Target, a diguanylate cyclase from Gammaproteobacteria: MVKKAKAAGEPLSVIALDIDHFKAVNDKHGHHVGDSVLVDTAVIFQQYSQDGDLVAQFGGEEFVTLLLCADHAEARSCAERIREGVDAGNGLDVRITVSIGVAEVNTAMESVENAFSRADKALYQAKALGRNHVCCSEAVAGGVSFT

Starting antibody Fv: VH: EVQLVESGGGLIQPGGSLRLSCAASGLTYDIYSDSWVRQAPGKGLEWVSVIWDVIPPFYADSVKGRFTISRDNSKNTLYLQMNSLRAEDTAVYYCARSQFRLVSWGQGTLVTVSS VL: DIQMTQSPSSLSASVGDRVTITCQASQDIDDNLNWYQQKPGKAPKLLIYDADSLQTGVPSRFSGSGSGTDFTFTISSLQPEDIATYYCQQYGISLRTFGQGTRLEIK

Modelled complex:
Amino acid sequence: MVKKAKAAGEPLSVIALDIDHFKAVNDKHGHHVGDSVLVDTAVIFQQYSQDGDLVAQFGGEEFVTLLLCADHAEARSCAERIREGVDAGNGLDVRITVSIGVAEVNTAMESVENAFSRADKALYQAKALGRNHVCCSEAVAGGVSFT
Amino acid sequence: EVQLVESGGGLIQPGGSLRLSCAASGLTYDIYSDSWVRQAPGKGLEWVSVIWDVIPPFYADSVKGRFTISRDNSKNTLYLQMNSLRAEDTAVYYCARSQFRLVSWGQGTLVTVSS
Amino acid sequence: DIQMTQSPSSLSASVGDRVTITCQASQDIDDNLNWYQQKPGKAPKLLIYDADSLQTGVPSRFSGSGSGTDFTFTISSLQPEDIATYYCQQYGISLRTFGQGTRLEIK
């Protein structure tokens, strides 16, 4: 999938998502409810990532996906729809929010692994701005500055 | 509940190749990751590689270009192809599967790289 | 790479003692930290995930706390079966690393 998009020069983006205050969910409602929140959040994230198993759980409450044929603007729009859907309570029994980081992969200038790191940093920024937020990484630059 | 069984360890000379296998059973979720973790004699744990269904596998710098993680979904089996083996690759190799909060480990298989 | 530094590297304590192990990350990892127990000849066992969340089936005498760069693992009342090496482990999208471990022994 990634090799195919890279060879074709198609846009590719990473979305990283983390459940806000997940410790509080476990503390307040117990681990059984917390486990349900994890599963339900993954289902919501999959709905926006096209068919099948395109969502990967990277940490305890962190999920990552690749969006094929999605440039920066498309990926940001997708991330905002996910954030809004979760915030509205769609498909969830417990009220939660998510923070989201987005990075468009520069297939010519970086590895996909580096793009994941950039998405993770953007996710951290979203948390630092107060959570329930989408942040996007800046494009990888390779140009020369003019004076 | 997931059970993991490693195999394929043994004694090999430096520069050799070896393929480890990890047979899994009892999977209950569609979203998971599989990892190889190693532990040299008398040393701590070192994460080697992780694989998912949809994103590229990641590798520790110490093994990039020499080791390849792969998975055969029809056999529910994880593999580690180890090429250009060095003495410092001597370790017990564990496979692990993460499914949301559940982390299952195999019992490990010993790889010894020695003349 | 994110380096994880555990303290102490080894520890002796008596049954019933409160035991504390610390872990410091080289950069902010939020709460993306696991604590593992490993007994000789056995695979690691996950005790604490996300810094302070107790894994199912783990006794309540085990606990964790912290966020950012400084994390603490505590055994409130040491039991004989708690003899093991304990590891912290950070995780992120591209990097997963372990601390060097803390060997715990009973006096």
């Amino acid at each position: 999938m990634v090799k195919k998009a890279k060879a074709a020069g198609e846009p590719l983006s990473v979305i990283a998502l983390d459940i806000d205050h997940f410790k509080a969910v476990n503390d307040k409602h117990g681990h059984h409810v917390g486990d349900s929140v994890l599963v339900d959040t993954a289902v919501i994230f999959q709905q926006y990532s096209q068919d099948g198993d395109l969502v990967a759980q990277f940490g305890g409450e962190e999920f990552v996906t690749l969006l094929l044929c999605a440039d920066h603007a498309e990926a940001r729009s997708c991330a905002e729809r996910i954030r809004e859907g979760v915030d509205a309570g769609n498909g969830l029994d417990v009220r939660i929010t998510v923070s989201i980081g987005v990075a468009e992969v520069n297939t010519a200038m970086e590895s996909v692994e580096n793009a994941f790191s950039r998405a993770d940093k953007a996710l951290y920024q979203a948390k630092a701005l107060g959570r329930n937020h989408v942040c996007c990484s800046e494009a990888v630059a390779g140009g020369v500055s003019f004076t | 509940e997931v059970q993991l069984v490693e195999s394929g360890g043994g004694l090999i000379q430096p520069g050799g190749s070896l393929r480890l296998s990890c047979a899994a059973s009892g999977l209950t979720y569609d979203i998971y990751s599989d990892s190889w973790v190693r532990q040299a004699p008398g040393k701590g744990l070192e994460w080697v590689s992780v694989i998912w269904d949809v994103i590229p596998p990641f590798y520790a710098d110490s093994v990039k270009g020499r080791f390849t993680i792969s998975r055969d979904n029809s056999k529910n089996t994880l593999y580690l192809q180890m090429n250009s083996l060095r003495a410092e690759d001597t370790a017990v190799y564990y496979c692990a599967r993460s499914q949301f909060r559940l982390v299952s480990w195999g019992q490990g298989t010993l790889v010894t790289v020695s003349s | 790479d994110i380096q994880m530094t555990q303290s102490p590297s080894s520890l002796s304590a008596s049954v019933g003692d409160r035991v504390t192990i610390t872990c410091q990350a080289s950069q902010d990892i939020d709460d993306n930290l696991n604590w593992y127990q490993q007994k000789p000849g056995k695979a690691p066992k996950l005790l604490i995930y996300d810094a302070d969340s107790l894994q199912t089936g783990v006794p309540s005498r085990f606990s964790g706390s912290g966020s950012g760069t400084d994390f603490t693992f505590t055994i409130s009342s040491l039991q004989p079966e708690d003899i093991a090496t304990y590891y912290c482990q950070q995780y992120g999208i591209s990097l997963r690393t372990f601390g060097q471990g803390t060997r715990l022994e009973i006096k």

The site combined a target loop, L54 to E61, with nearby helices and strands. Its hydrophobic surface included L38, V39, F58, F63, V64 and F116, bordered by charged residues such as K23, D35, E62, D120 and K127. VH lay mainly against the hydrophobic part, while VL met most of the charges.

All structures and binding outcomes here were computed, not measured. Antibody residues are labelled VH or VL and numbered sequentially along each chain.

The first variant was VH I31G, and its predicted affinity stood far below that of the starting design. The isoleucine in CDR-H1 had rested against target A56 and Q57, and with glycine no reliable bound arrangement emerged. Losing a side chain while loosening the backbone may have unsettled the loop.

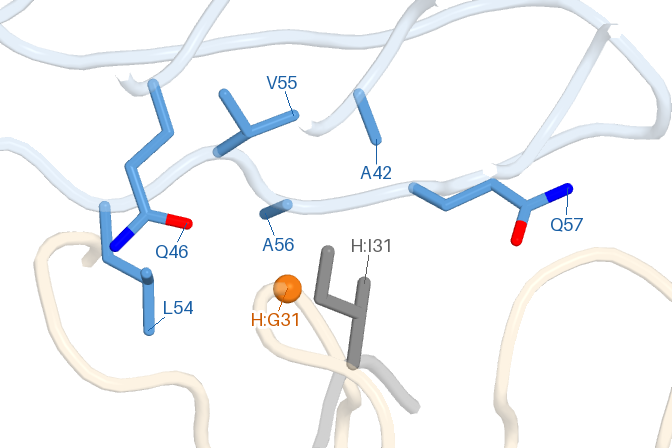
VH I31G near target A56 and Q57, with the old side chain gray, the new one orange and target residues blue. In every panel, a dashed line is a polar contact in that particular model; some don't hold up in repeat predictions, and the text doesn't count them.

Next came VH Y29F/V54G/S98L, which probably meant a gain in affinity, going by the prediction. In CDR-H3, leucine reached target Q57, where serine had made no lasting contact. Glycine in CDR-H2 gave up most of the contact with target L54, and VH 29 still only grazed target V39. VH I31 also lost its contacts with target A56 and Q57. The leucine may have filled spare room, but no edit was tested alone. This became the best design so far.

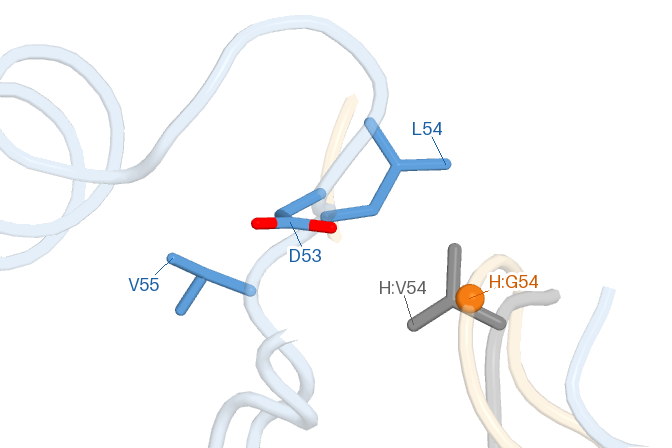
VH V54G beside target D53, L54 and V55.

With VH I31P, the target was predicted to find the antibody a looser partner. Isoleucine now lay against target V55, whereas proline only brushed V55 and Q57. VH R101 also lost its hydrogen bond to target H31 and its contact with L38. Proline, like glycine, removes the branched side chain and alters backbone flexibility, either of which could explain the loss.

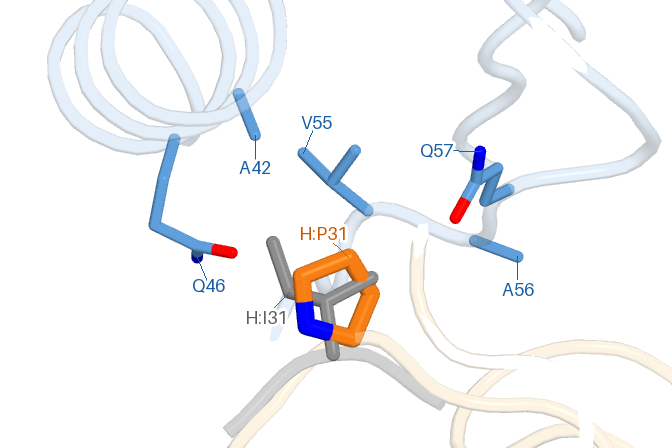
VH I31P near target V55, A56 and Q57.

VL Y91G/I93D/S94D pushed predicted binding sharply downward. In CDR-L3, the tyrosine had touched target G59 and the isoleucine target S117, while the serine had no stable contact. The variant could not be placed with confidence. Removing a ring and adding negative charge near target D120 were both plausible causes.

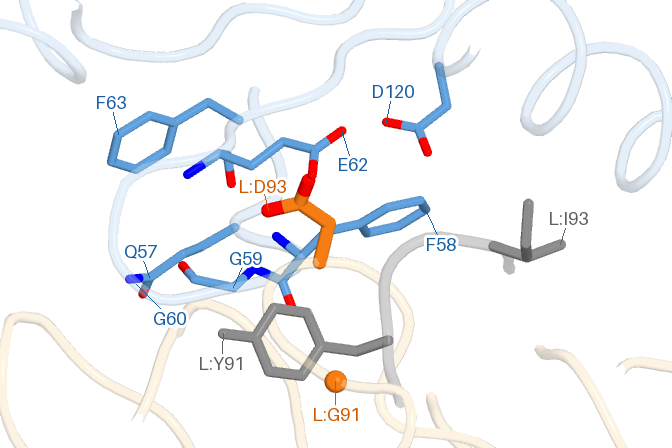
VL Y91G/I93D laid onto the earlier design's pose, near target F58, G59, E62 and D120.

Under VL N32R, predicted binding improved. The CDR-L1 asparagine had hydrogen-bonded to target E62, and arginine formed salt bridges with both E62 and D120. Its long, positive side chain apparently suited this acidic patch enough to outweigh the nearness of target K127. The edit was carried forward.

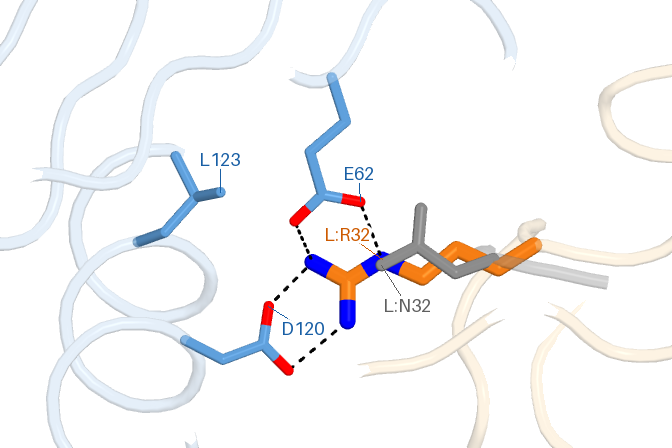
VL N32R with target E62, D120 and L123.

Introduced into this new best design, VL I93V produced a predicted loss in binding. Valine kept the contacts with target F116, S117 and D120 and added F58, while VL D28 gained a hydrogen bond to target Y124. These contacts did not explain the loss, though the shorter side chain may have filled the space less snugly.

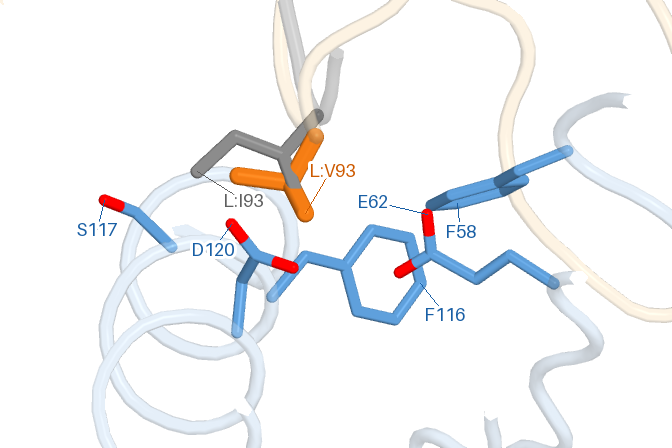
VL I93V among target F58, F116, S117 and D120.

Modelled affinity after VH F58S/R101D and VL Y91N fell far below that of the best design so far. VH F58 had leaned on target E113 and F116, VL Y91 had touched target G59, and VH R101 had paired with target D35 and contacted H31 and L38. No convincing complex remained. The variant removed aromatic surface from both chains and put a negative charge where it would probably repel D35.

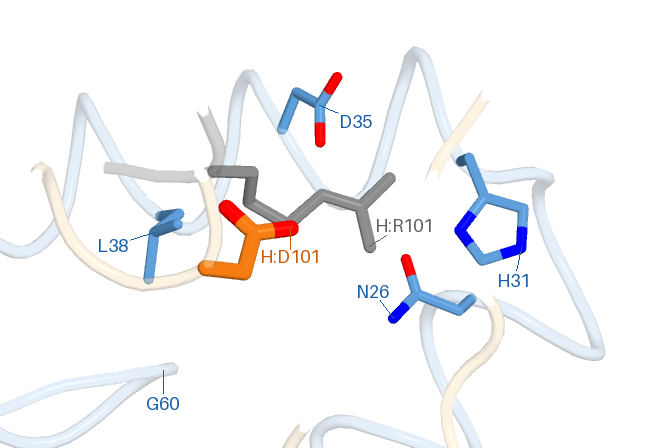
VH R101D laid onto the earlier design's pose, near target H31, D35 and L38.

For VH I31M/P56I/L98I, the prediction read as a large loss in affinity. Methionine added contact with target A42 and a backbone hydrogen bond to Q57. However, VH 56 exchanged target V112 and F116 for L54 and L66, and VH 98 left target Q57, only skimming F58. VH W52 lost its hydrogen bond to the target Q57 backbone, and VH I55 lost contact with target A56 and F58. Replacing the proline may have reshaped CDR-H2, though the edits could not be separated.

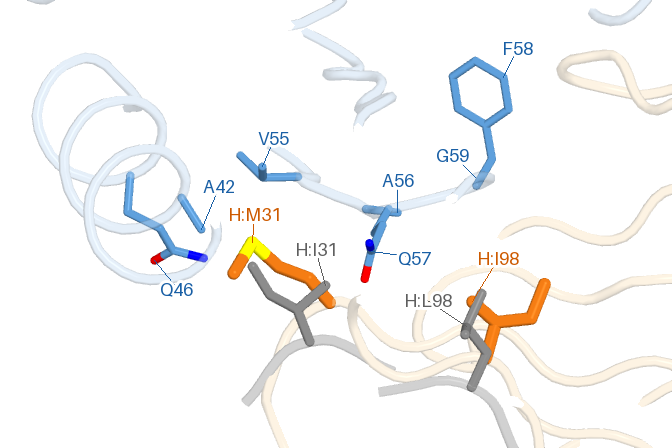
VH I31M/L98I near target A42, V55, A56, Q57 and F58.

The framework edit VL Y49K made the antibody a much looser partner in the model. Tyrosine had hydrogen-bonded to target N26, while lysine made only glancing contact with G60. VL I93 also lost target S117. New contacts elsewhere, including a salt bridge from VL R32 to target D18, evidently did not compensate.

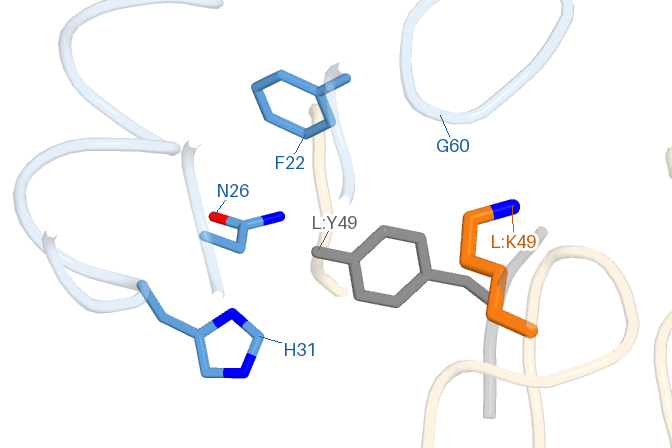
VL Y49K near target F22, N26, H31 and G60.

VH W52Q/D53W with VL D52Y drove computed binding steeply down. VH W52 had covered target A56 and F58 and hydrogen-bonded to the Q57 backbone. VH D53 had lightly touched target L54 and A56, and VL D52 had contacted target K23. The variant had no dependable binding pose, so the responsible edit was unclear.

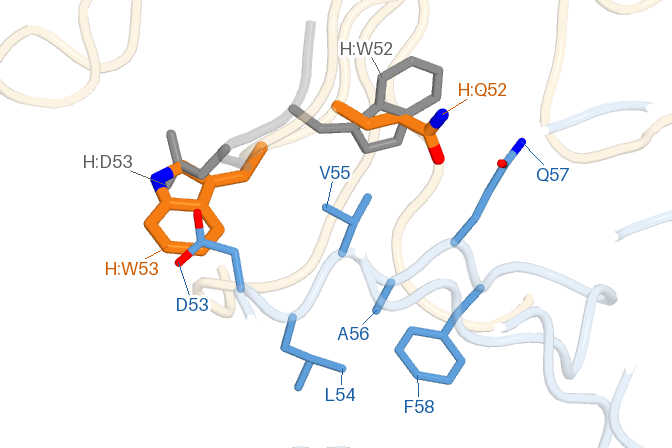
VH W52Q/D53W along target L54 to F58.

Predicted binding under VH D53I was severely impaired. Isoleucine settled against target L54, which aspartate had hardly reached. Elsewhere, VH I31 and L98 gained contacts, but VL D31 approached the similarly charged target D18 and VL I93 lost target S117. The local contacts did not account for so large a drop; perhaps aspartate supported the shape of CDR-H2.

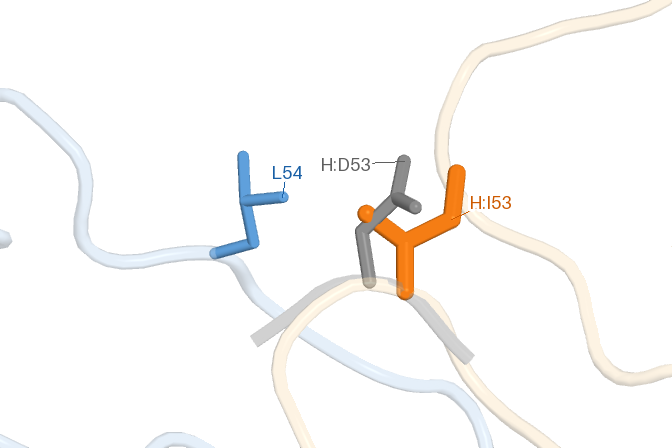
VH D53I beside target L54.

Added to the best design so far, VH W52A/F100W with VL S94T produced a predicted gain in binding. Alanine surrendered the contact with target F58 and the hydrogen bond to Q57, retaining only a light touch on A56. VH W100 kept phenylalanine's contacts with target L38, V39, A42 and F63 and its backbone hydrogen bond to Q57, perhaps filling that pocket better. VL T94 reached target E113 and F116, which serine had not. Among other shifts, VH I55 traded target F58 for V64 and T65. The edits were carried forward together, with their individual shares unknown.

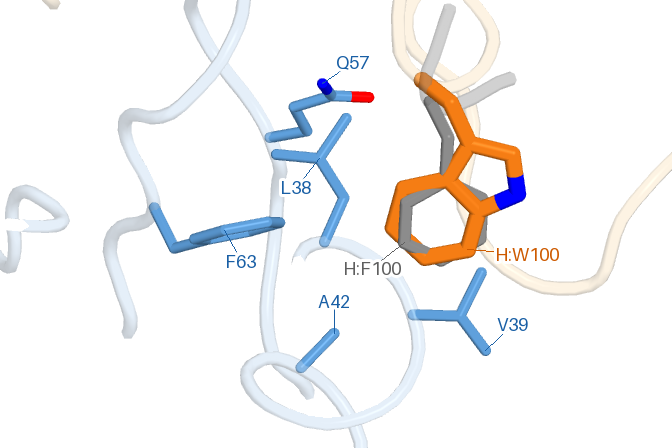
VH F100W among target L38, V39, A42, Q57 and F63.

After VH D53P with VL I93V/T94S, expected affinity stood far below that of the updated best design. Proline pressed closer to target L54 and A56, but valine lost target F58, and serine lost E113 and F116. VH I55 and P56 also shed contacts, although some others formed. The result agreed with the earlier losses on changing VH D53 or VL I93 alone.

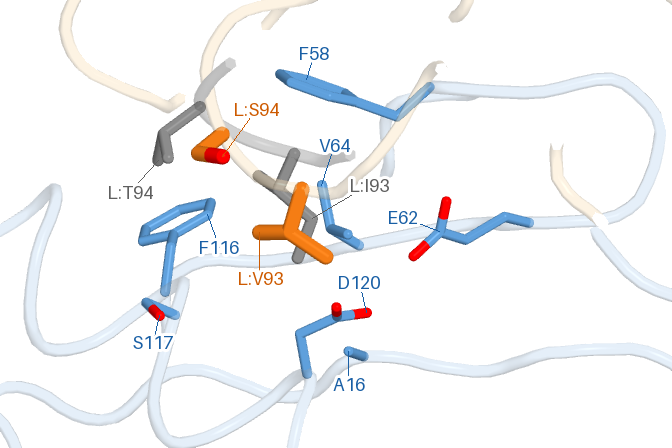
VL I93V/T94S near target F58, V64, F116 and D120.

The computed verdict on VH G54R/I55M with VL D50L was a large loss in affinity. VH G54 had sat just within reach of target L54 and L66, VH I55 had nestled against target A56, V64, T65 and F116, and VL D50 had faced the acidic target E61 and E62. No credible complex was obtained. Crowding in CDR-H2 may have outweighed any relief of charge repulsion.

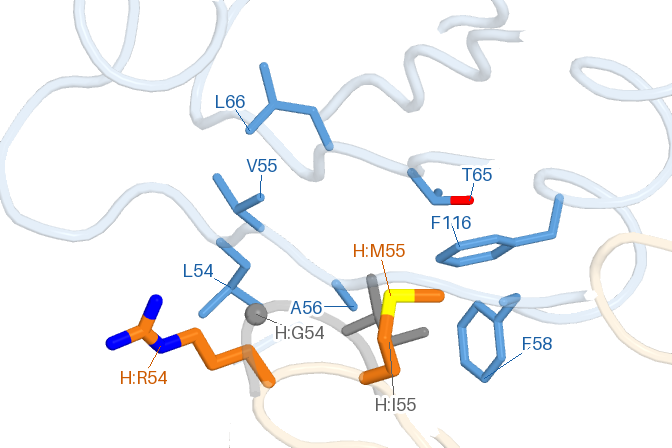
VH G54R/I55M near target L54, A56, L66 and F116.

The best design overall carried VH Y29F/W52A/V54G/S98L/F100W and VL N32R/S94T. It was predicted to bind far better than the start, with a confidently modelled interface.

Final design: VH: EVQLVESGGGLIQPGGSLRLSCAASGLTFDIYSDSWVRQAPGKGLEWVSVIADGIPPFYADSVKGRFTISRDNSKNTLYLQMNSLRAEDTAVYYCARLQWRLVSWGQGTLVTVSS VL: DIQMTQSPSSLSASVGDRVTITCQASQDIDDRLNWYQQKPGKAPKLLIYDADSLQTGVPSRFSGSGSGTDFTFTISSLQPEDIATYYCQQYGITLRTFGQGTRLEIK

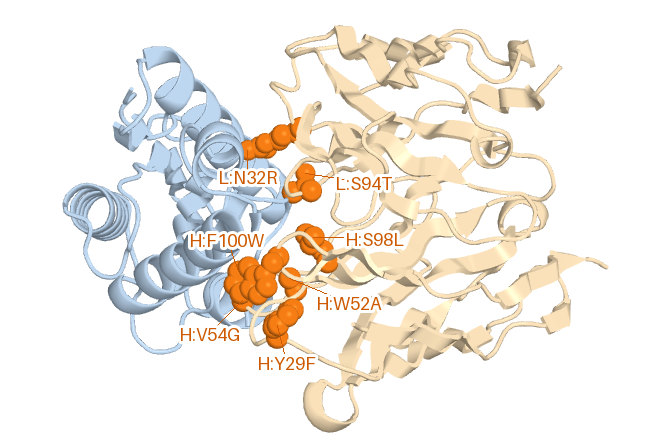
The final complex, with the target pale blue, the antibody pale orange and side chains that differ from the start as orange spheres.

The predictions favored hydrophobic coverage flanked by matched charges. An aromatic ring at VH 100 occupied the pocket of target L38, V39, A42 and F63, with VH L98 beside target Q57. VH I55, P56 and F58, together with VL I93 and T94, covered target F116 and its surroundings. Arginine at VL 32, facing target E62 and D120, gave the clearest single-edit gain, while VH R101 paired with target D35 and VL D30 with target K127.

Single edits argued for keeping VH I31, VH D53, VL Y49 and VL I93. Combined edits suggested, less firmly, avoiding acids at VH 101 or in CDR-L3, bulky residues at VH 54, and the loss of VL Y91. Extra contacts alone did not ensure better predicted binding.